# Shaping a minibinder for a PTS N-acetylglucosamine transporter

A tyrosine on a loop, just after a proline, marks one end of a site formed largely by helices. The target is the PTS N-acetylglucosamine transporter subunit IIBC from Lactobacillaceae, or possibly one domain of it, and a 73-residue minibinder meets it with its second and third helices.

Target: MWVNMKRIIIVTHKKLALGLQDSLNFFTNMNDQITAIPAYEHDDNQFPDEIIKKKIVEFKNNNDQIFILTDLLGGSVNQHILKFVDNNTFVITGVNLPLALSILLSPYEYLTLNQVQKVVSEAKEQIILMNTYNSPNSEDDE

Starting binder: SKLDEFEELLERTRRTNDPEEFEEIFREMMRFFLRHPGLSDDEAREFIQIMLEFRSIVRRKLRELRRRRRRRQ

The predicted pose of the binder on its target:
Amino acid sequence: MWVNMKRIIIVTHKKLALGLQDSLNFFTNMNDQITAIPAYEHDDNQFPDEIIKKKIVEFKNNNDQIFILTDLLGGSVNQHILKFVDNNTFVITGVNLPLALSILLSPYEYLTLNQVQKVVSEAKEQIILMNTYNSPNSEDDE
Amino acid sequence: SKLDEFEELLERTRRTNDPEEFEEIFREMMRFFLRHPGLSDDEAREFIQIMLEFRSIVRRKLRELRRRRRRRQ
């Protein structure tokens, strides 16, 4: 199955998506591969369905694989986004910087479900309580 | 040095055509990059450039494998 490229859409309550995009660009200079959509920026509390639909249609027309990264499992953003899940559209909640970096930097043009599960697993390992963290160079502790 | 370890991973990439080994090397690079204590921001950006070179090599090799499969049909 030929896929043109991977696309990342970050959708969050308020400006978190913009902050993540900014930090990702700082490290990678790959700003044009990241779409950041902050939800609920105005008092009207309207979810930006149409903007998101337009981006998804655009990327599908280009035969792209789509990753939609959201902030909170139990939040309304994630609930709105779940309707867009399909064969080439993955939704991952609880976004962190390592997750987005791993997707961007992967050498594969297309990620299988099994590969996505590994990416998620590794990203979760980067949430670490540093007060008790031992360096990887310590004796047999990693 | 830190960069020498990454360059060795890059050399492994050049020597292999095994897709499973590409995935192993990528995971090693990501683990090293994300978990290495004491990286400067400049070092982190340098590691990302090496990872982008790795990505370029792997994509070229995977394209070559796809071309061979098409010719065999």

All structures and outcomes here are computed, and none is measured. Each candidate makes changes to the parent sequence, the best binder so far, and is compared with it.

## Candidate 1

Binder Leu34 rests against target Pro98 and Gln126. What does L34F do?

Predicted binding is about the same, and the parent stays. The ring also reaches target Leu101, so there appears to be room for it, but no clear benefit.

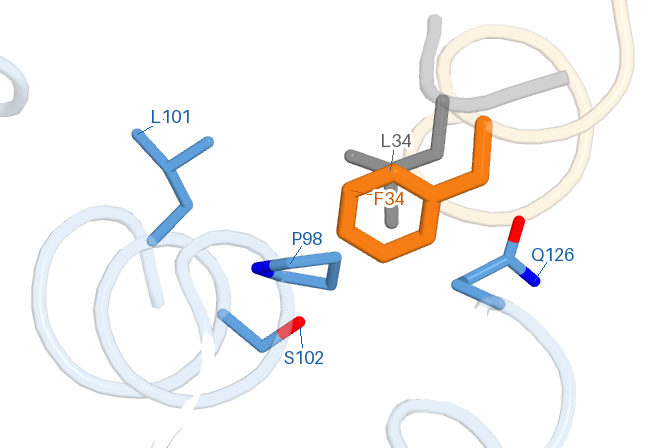
L34F beside target Pro98, Leu101 and Gln126, with the old side chain gray, the new one orange and target residues blue. Each close-up shows one of several predicted models, with close polar atoms joined by dashes; the text goes by what most predictions agree on, which may be fewer bonds.

## Candidate 2

Binder Ala44 touches target Phe27. How does A44S compare?

It is an equivalent predicted binder and is set aside. Serine keeps the contact, probably because it is nearly as small as alanine.

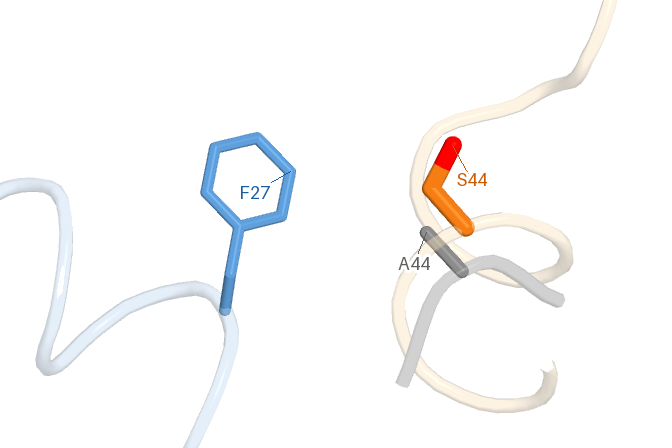
A44S near target Phe27.

## Candidate 3

Binder Arg27 forms a salt bridge with target Glu122 but lies near the positive Lys118. What follows from R27W?

This is a better predicted binder and becomes the parent. Tryptophan lies against target Ser102, Lys118, Val119 and Glu122. Broad contact and relief of charge repulsion likely outweigh the lost salt bridges, its own and that of binder Glu23 with target Lys118.

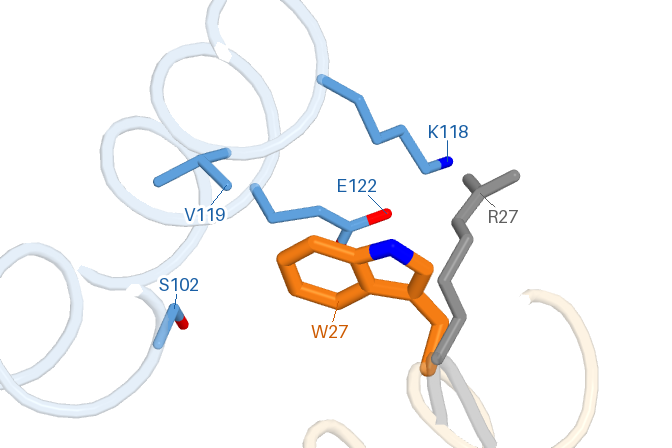
R27W among target Ser102, Lys118, Val119 and Glu122.

## Candidate 4

Binder Arg45 leans on target Phe26 and hydrogen-bonds to its backbone, while binder Val58 touches target Pro107. How does R45E/V58I fare?

It is predicted to bind worse and is dropped. Isoleucine still meets the proline, but glutamate makes no lasting contact. Losing arginine is the likelier cause, since glutamate cannot donate that hydrogen bond.

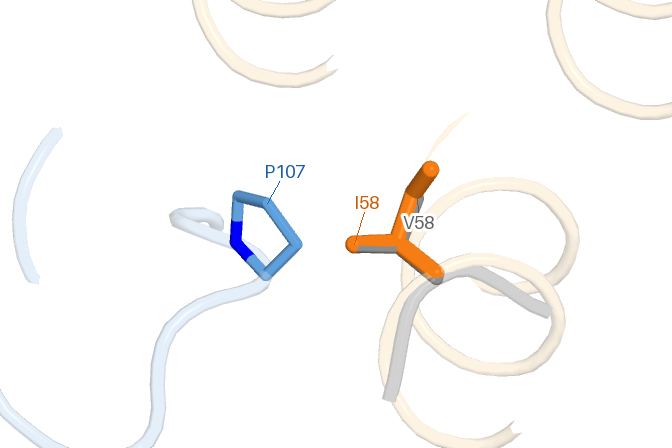
V58I beside target Pro107.

## Candidate 5

Binder Arg45 holds target Phe26, and binder Leu52 touches target Met30. What about R45K/L52M?

Predicted binding hardly moves, so the parent stays. Methionine preserves leucine's contact. Lysine lacks the hydrogen bond but lies along target Phe26 and Phe27, suggesting that a long, positive side chain can suffice.

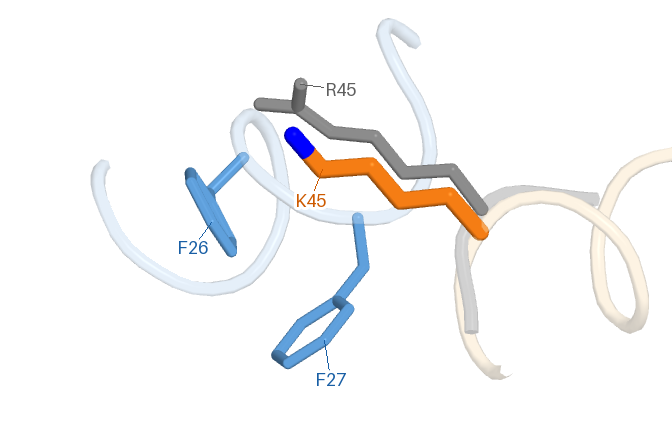
R45K beside target Phe26 and Phe27.

## Candidate 6

Binder Arg55 hydrogen-bonds to the backbone of target Leu104 and touches Ser106 and Pro107. What is the effect of R55Q?

The modelled complex is about as stable, and the change is not kept. Glutamine bonds to the backbone of target Leu104 and Ser106, so a neutral donor seems adequate here.

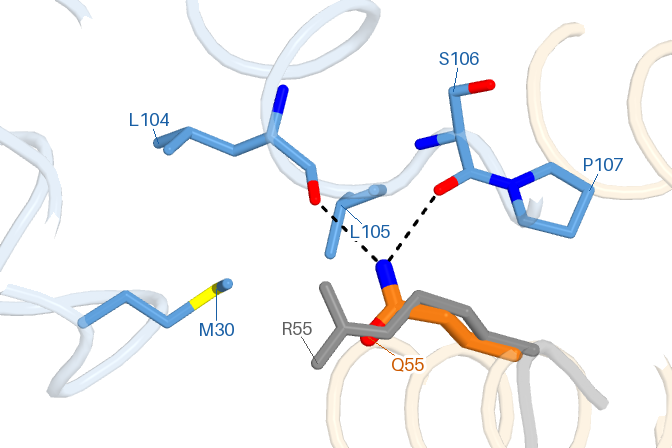
R55Q near target Leu104, Ser106 and Pro107.

## Candidate 7

Binder Phe26 covers target Ser102, Leu105, Ser106 and Pro107, while binder Arg35 only grazes target Glu125 and Gln126. Where does F26Y/R35D lead?

The pair is predicted to destabilize the complex and is rejected. Tyrosine hydrogen-bonds to the backbone of target Ser102, and aspartate to Gln126. Burying a hydroxyl or placing an acid near target Glu125 could cost more than these bonds repay.

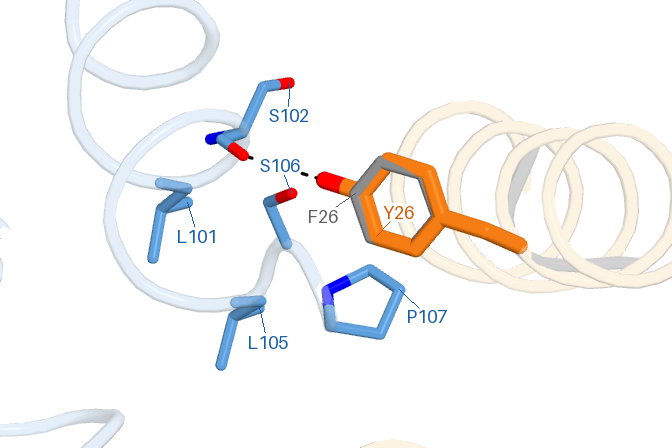
F26Y near target Ser102, Leu105, Ser106 and Pro107.

## Candidate 8

Binder Ala44 sits against target Phe27. What happens with A44E?

It is predicted to bind about equally well, leaving the parent in place. Glutamate only brushes the ring, so this contact probably contributes little.

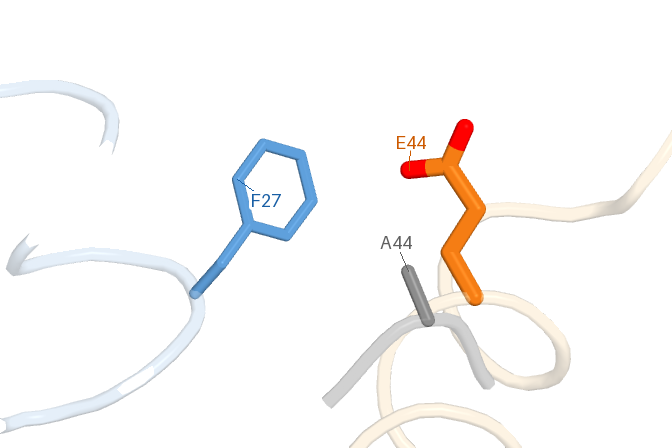
A44E near target Phe27.

## Candidate 9

Binder Arg55 bonds to the backbone of target Leu104, and binder Arg63 pairs with target Glu109. How does R55K/R63I compare?

Predicted binding is essentially level, and neither change is kept. Lysine retains the backbone bond, though near the positive target Lys6. Isoleucine makes no lasting contact, but binder Arg66 takes up target Glu109, perhaps compensating.

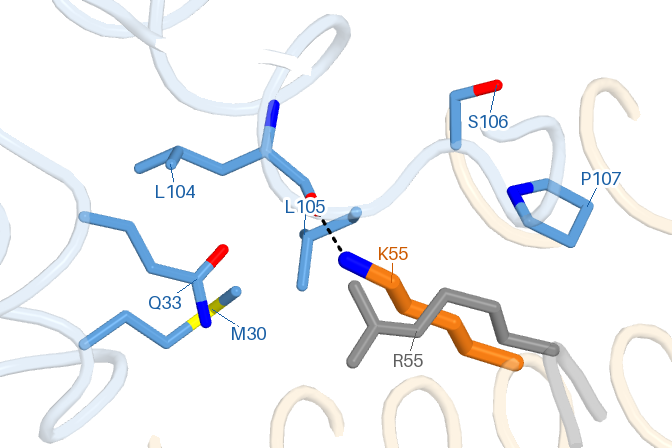
R55K near target Leu104, Ser106 and Pro107.

## Candidate 10

Binder Met30 spans target Leu101, Ser102 and Leu105. What does M30L do?

It gives a poorer predicted binder and is discarded. Leucine touches only the serine. Its shorter, branched side chain apparently cannot reach the target leucines as flexible methionine does.

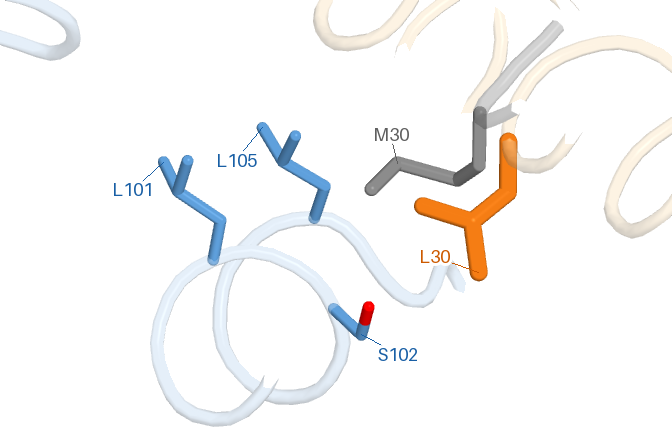
M30L near target Leu101, Ser102 and Leu105.

## Candidate 11

Binder Arg45 grips target Phe26, and binder Leu62 rests on target Tyr108. What comes of R45Y/L62A?

This candidate is predicted to bind far worse, so the parent stays. Neither new residue keeps steady contact. The binder probably loses its hold at both ends of the site, though the blame cannot be apportioned.

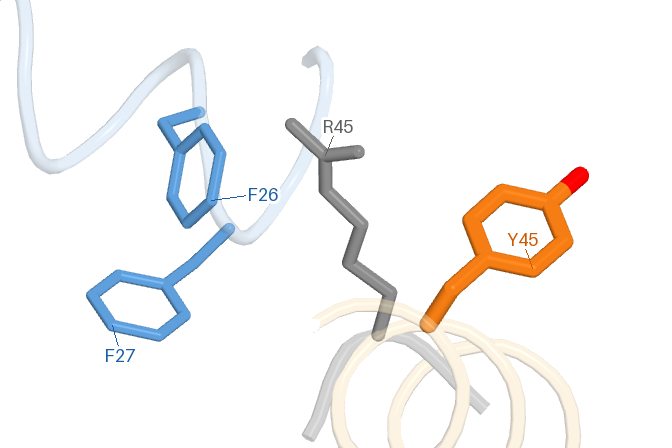
R45Y near target Phe26 and Phe27.

## Candidate 12

Binder Phe26 lies across target Ser102 and Leu105 to Pro107, and binder Leu34 meets target Pro98 and Gln126. How does F26Y/L34V fare?

It is a poorer predicted binder and is not kept. Tyrosine again bonds to the backbone of target Ser102, while the shorter valine loses Pro98. Both setbacks involving F26Y make it suspect, but it is never tested alone.

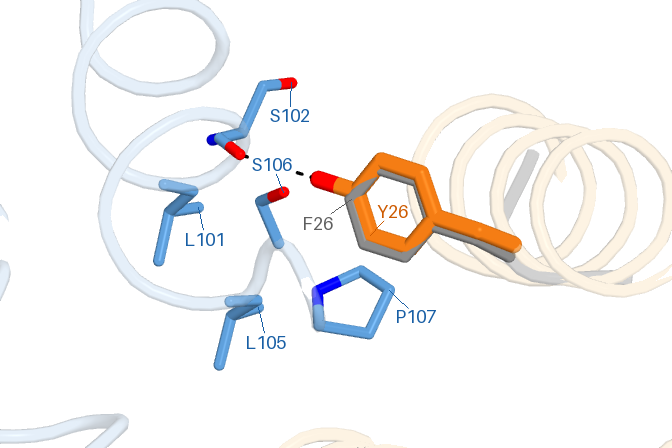
F26Y beside target Ser102, Leu105, Ser106 and Pro107.

## Candidate 13

Binder Leu34 touches target Pro98 and Gln126, and binder Ile48 touches target Phe27, Thr28 and Leu105. What does L34F/I48V bring?

The pair is predicted to stabilize the complex, and this becomes the parent. Phenylalanine adds target Leu101, while valine gives up Phe27 but keeps its other partners. The smaller valine may let the helices seat better. However, L34F made no difference alone only in an earlier parent, so neither change can claim the credit.

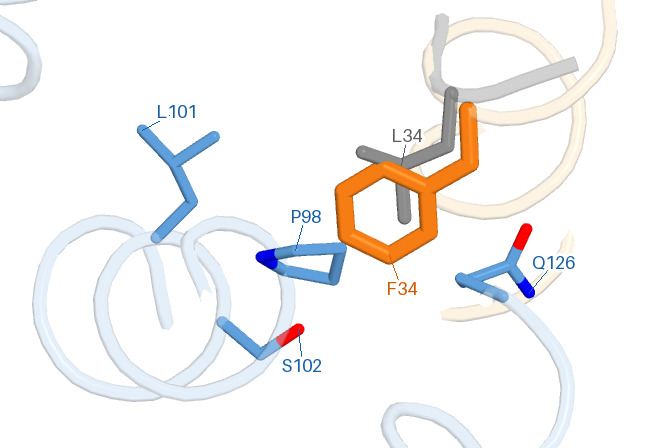
L34F among target Pro98, Leu101 and Gln126.

## Candidate 14

Binder Phe33 skims target Leu101, and binder Met51 skims target Leu105. What follows from F33R/M51V?

The pair is predicted to destabilize the complex and is dropped. Arginine just reaches target Phe27, and valine stays at the fringe of Leu105. These faint contacts do not explain the result, although losing nonpolar bulk might disturb the binder's own core.

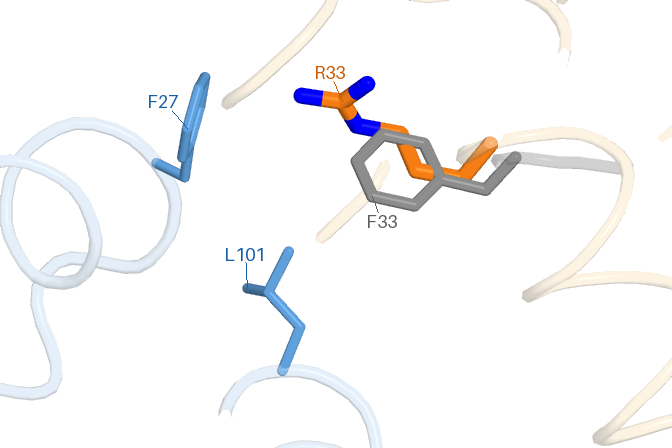
F33R near target Phe27 and Leu101.

## Candidate 15

Binder Phe32 has no lasting target contact, and binder Asp41 touches target Phe26. How does F32S/D41N compare?

It is predicted to bind better and becomes the parent. Serine also stays clear of the target, asparagine keeps aspartate's contact, and binder Arg59 gains a salt bridge with target Glu109. A neutral amide may suit the aromatic neighbor better than a charge, but the changes are not tested separately.

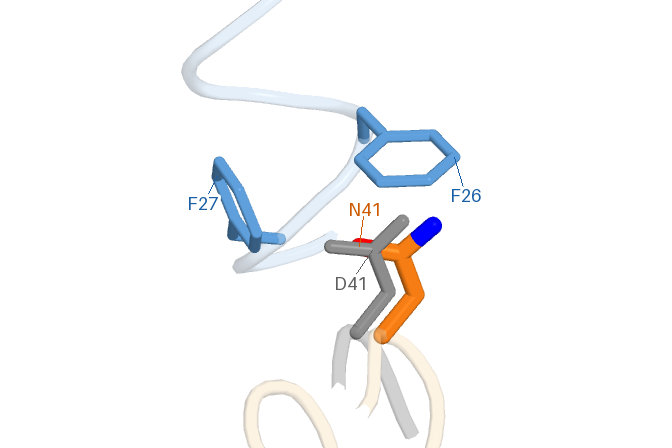
D41N near target Phe26 and Phe27.

## Candidate 16

Binder Arg55 now touches just target Pro107. Binder Arg59, near target Lys6, bonds to the backbone of Pro107 and pairs with Glu109. What does R55Q/R59S do?

The result is a poorer predicted binder, and the parent stays. Glutamine bonds to the target backbone from Leu104 to Ser106, but serine scarcely reaches Glu109. Since R55Q alone was tolerated earlier, losing Arg59 is the likelier cause.

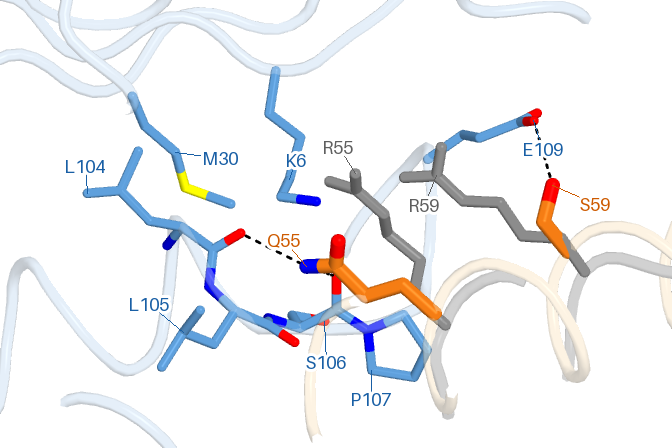
R55Q/R59S near target Lys6, Leu104 to Pro107, and Glu109.

## Candidate 17

Binder Glu46 makes no steady contact with the target. What is the effect of E46Q?

Predicted binding is much the same, and the change is not kept. Glutamine also stays off the interface. The salt bridge between binder Arg59 and target Glu109 disappears, suggesting that it is not essential by itself.

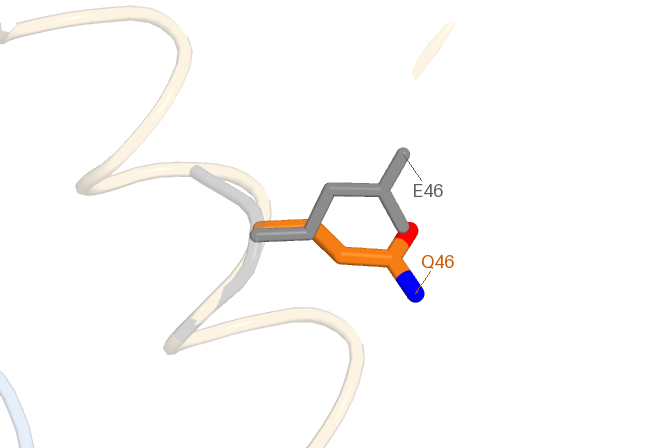
E46Q, with no target residue close enough to be drawn.

## What this target wants

The best design is candidate 15, carrying R27W/F32S/L34F/D41N/I48V. It is a far better predicted binder than the start, and its interface is modelled with confidence.

Final binder: SKLDEFEELLERTRRTNDPEEFEEIFWEMMRSFFRHPGLSNDEAREFVQIMLEFRSIVRRKLRELRRRRRRRQ

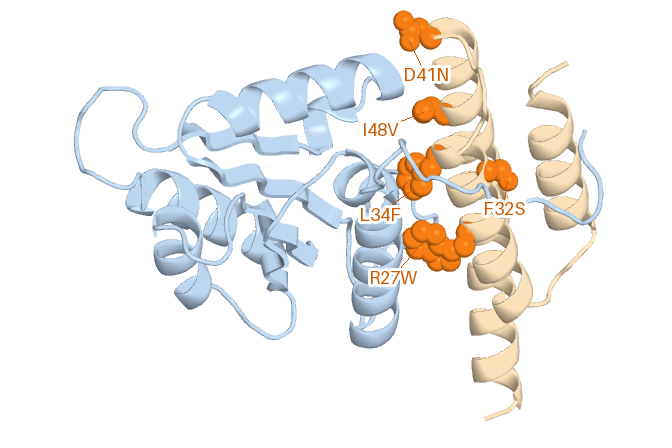
The final complex, with the target pale blue, the binder pale orange and side chains that differ from the start as orange spheres.

The predictions favor broad nonpolar contact along the binder's second helix. Tryptophan at 27 covers target Lys118, Val119 and Glu122, while methionine at 30 reaches target Leu101 and Leu105. These preferences are the firmest, since each rests on a single change. Phenylalanine appears to suit 26, over target Leu105 and Pro107, and 34, against target Pro98.

On the third helix, they favor arginine or lysine at 45 beside target Phe26, arginine at 59 reaching target Pro107 and Glu109, and leucine at 62 on target Tyr108. Asparagine at 41 and valine at 48 belong to favorable pairs. Position 55 accepts several hydrogen-bond donors, and 44 and 46 tolerate the changes tried.

The predictions argue against leucine at binder position 30. With less certainty, because the changes came in pairs, they disfavor tyrosine at 26, glutamate or tyrosine at 45, short side chains at 34, 59 and 62, an acid at 35, and replacing binder Phe33 and Met51 together. Extra hydrogen bonds alone do not ensure better predicted binding.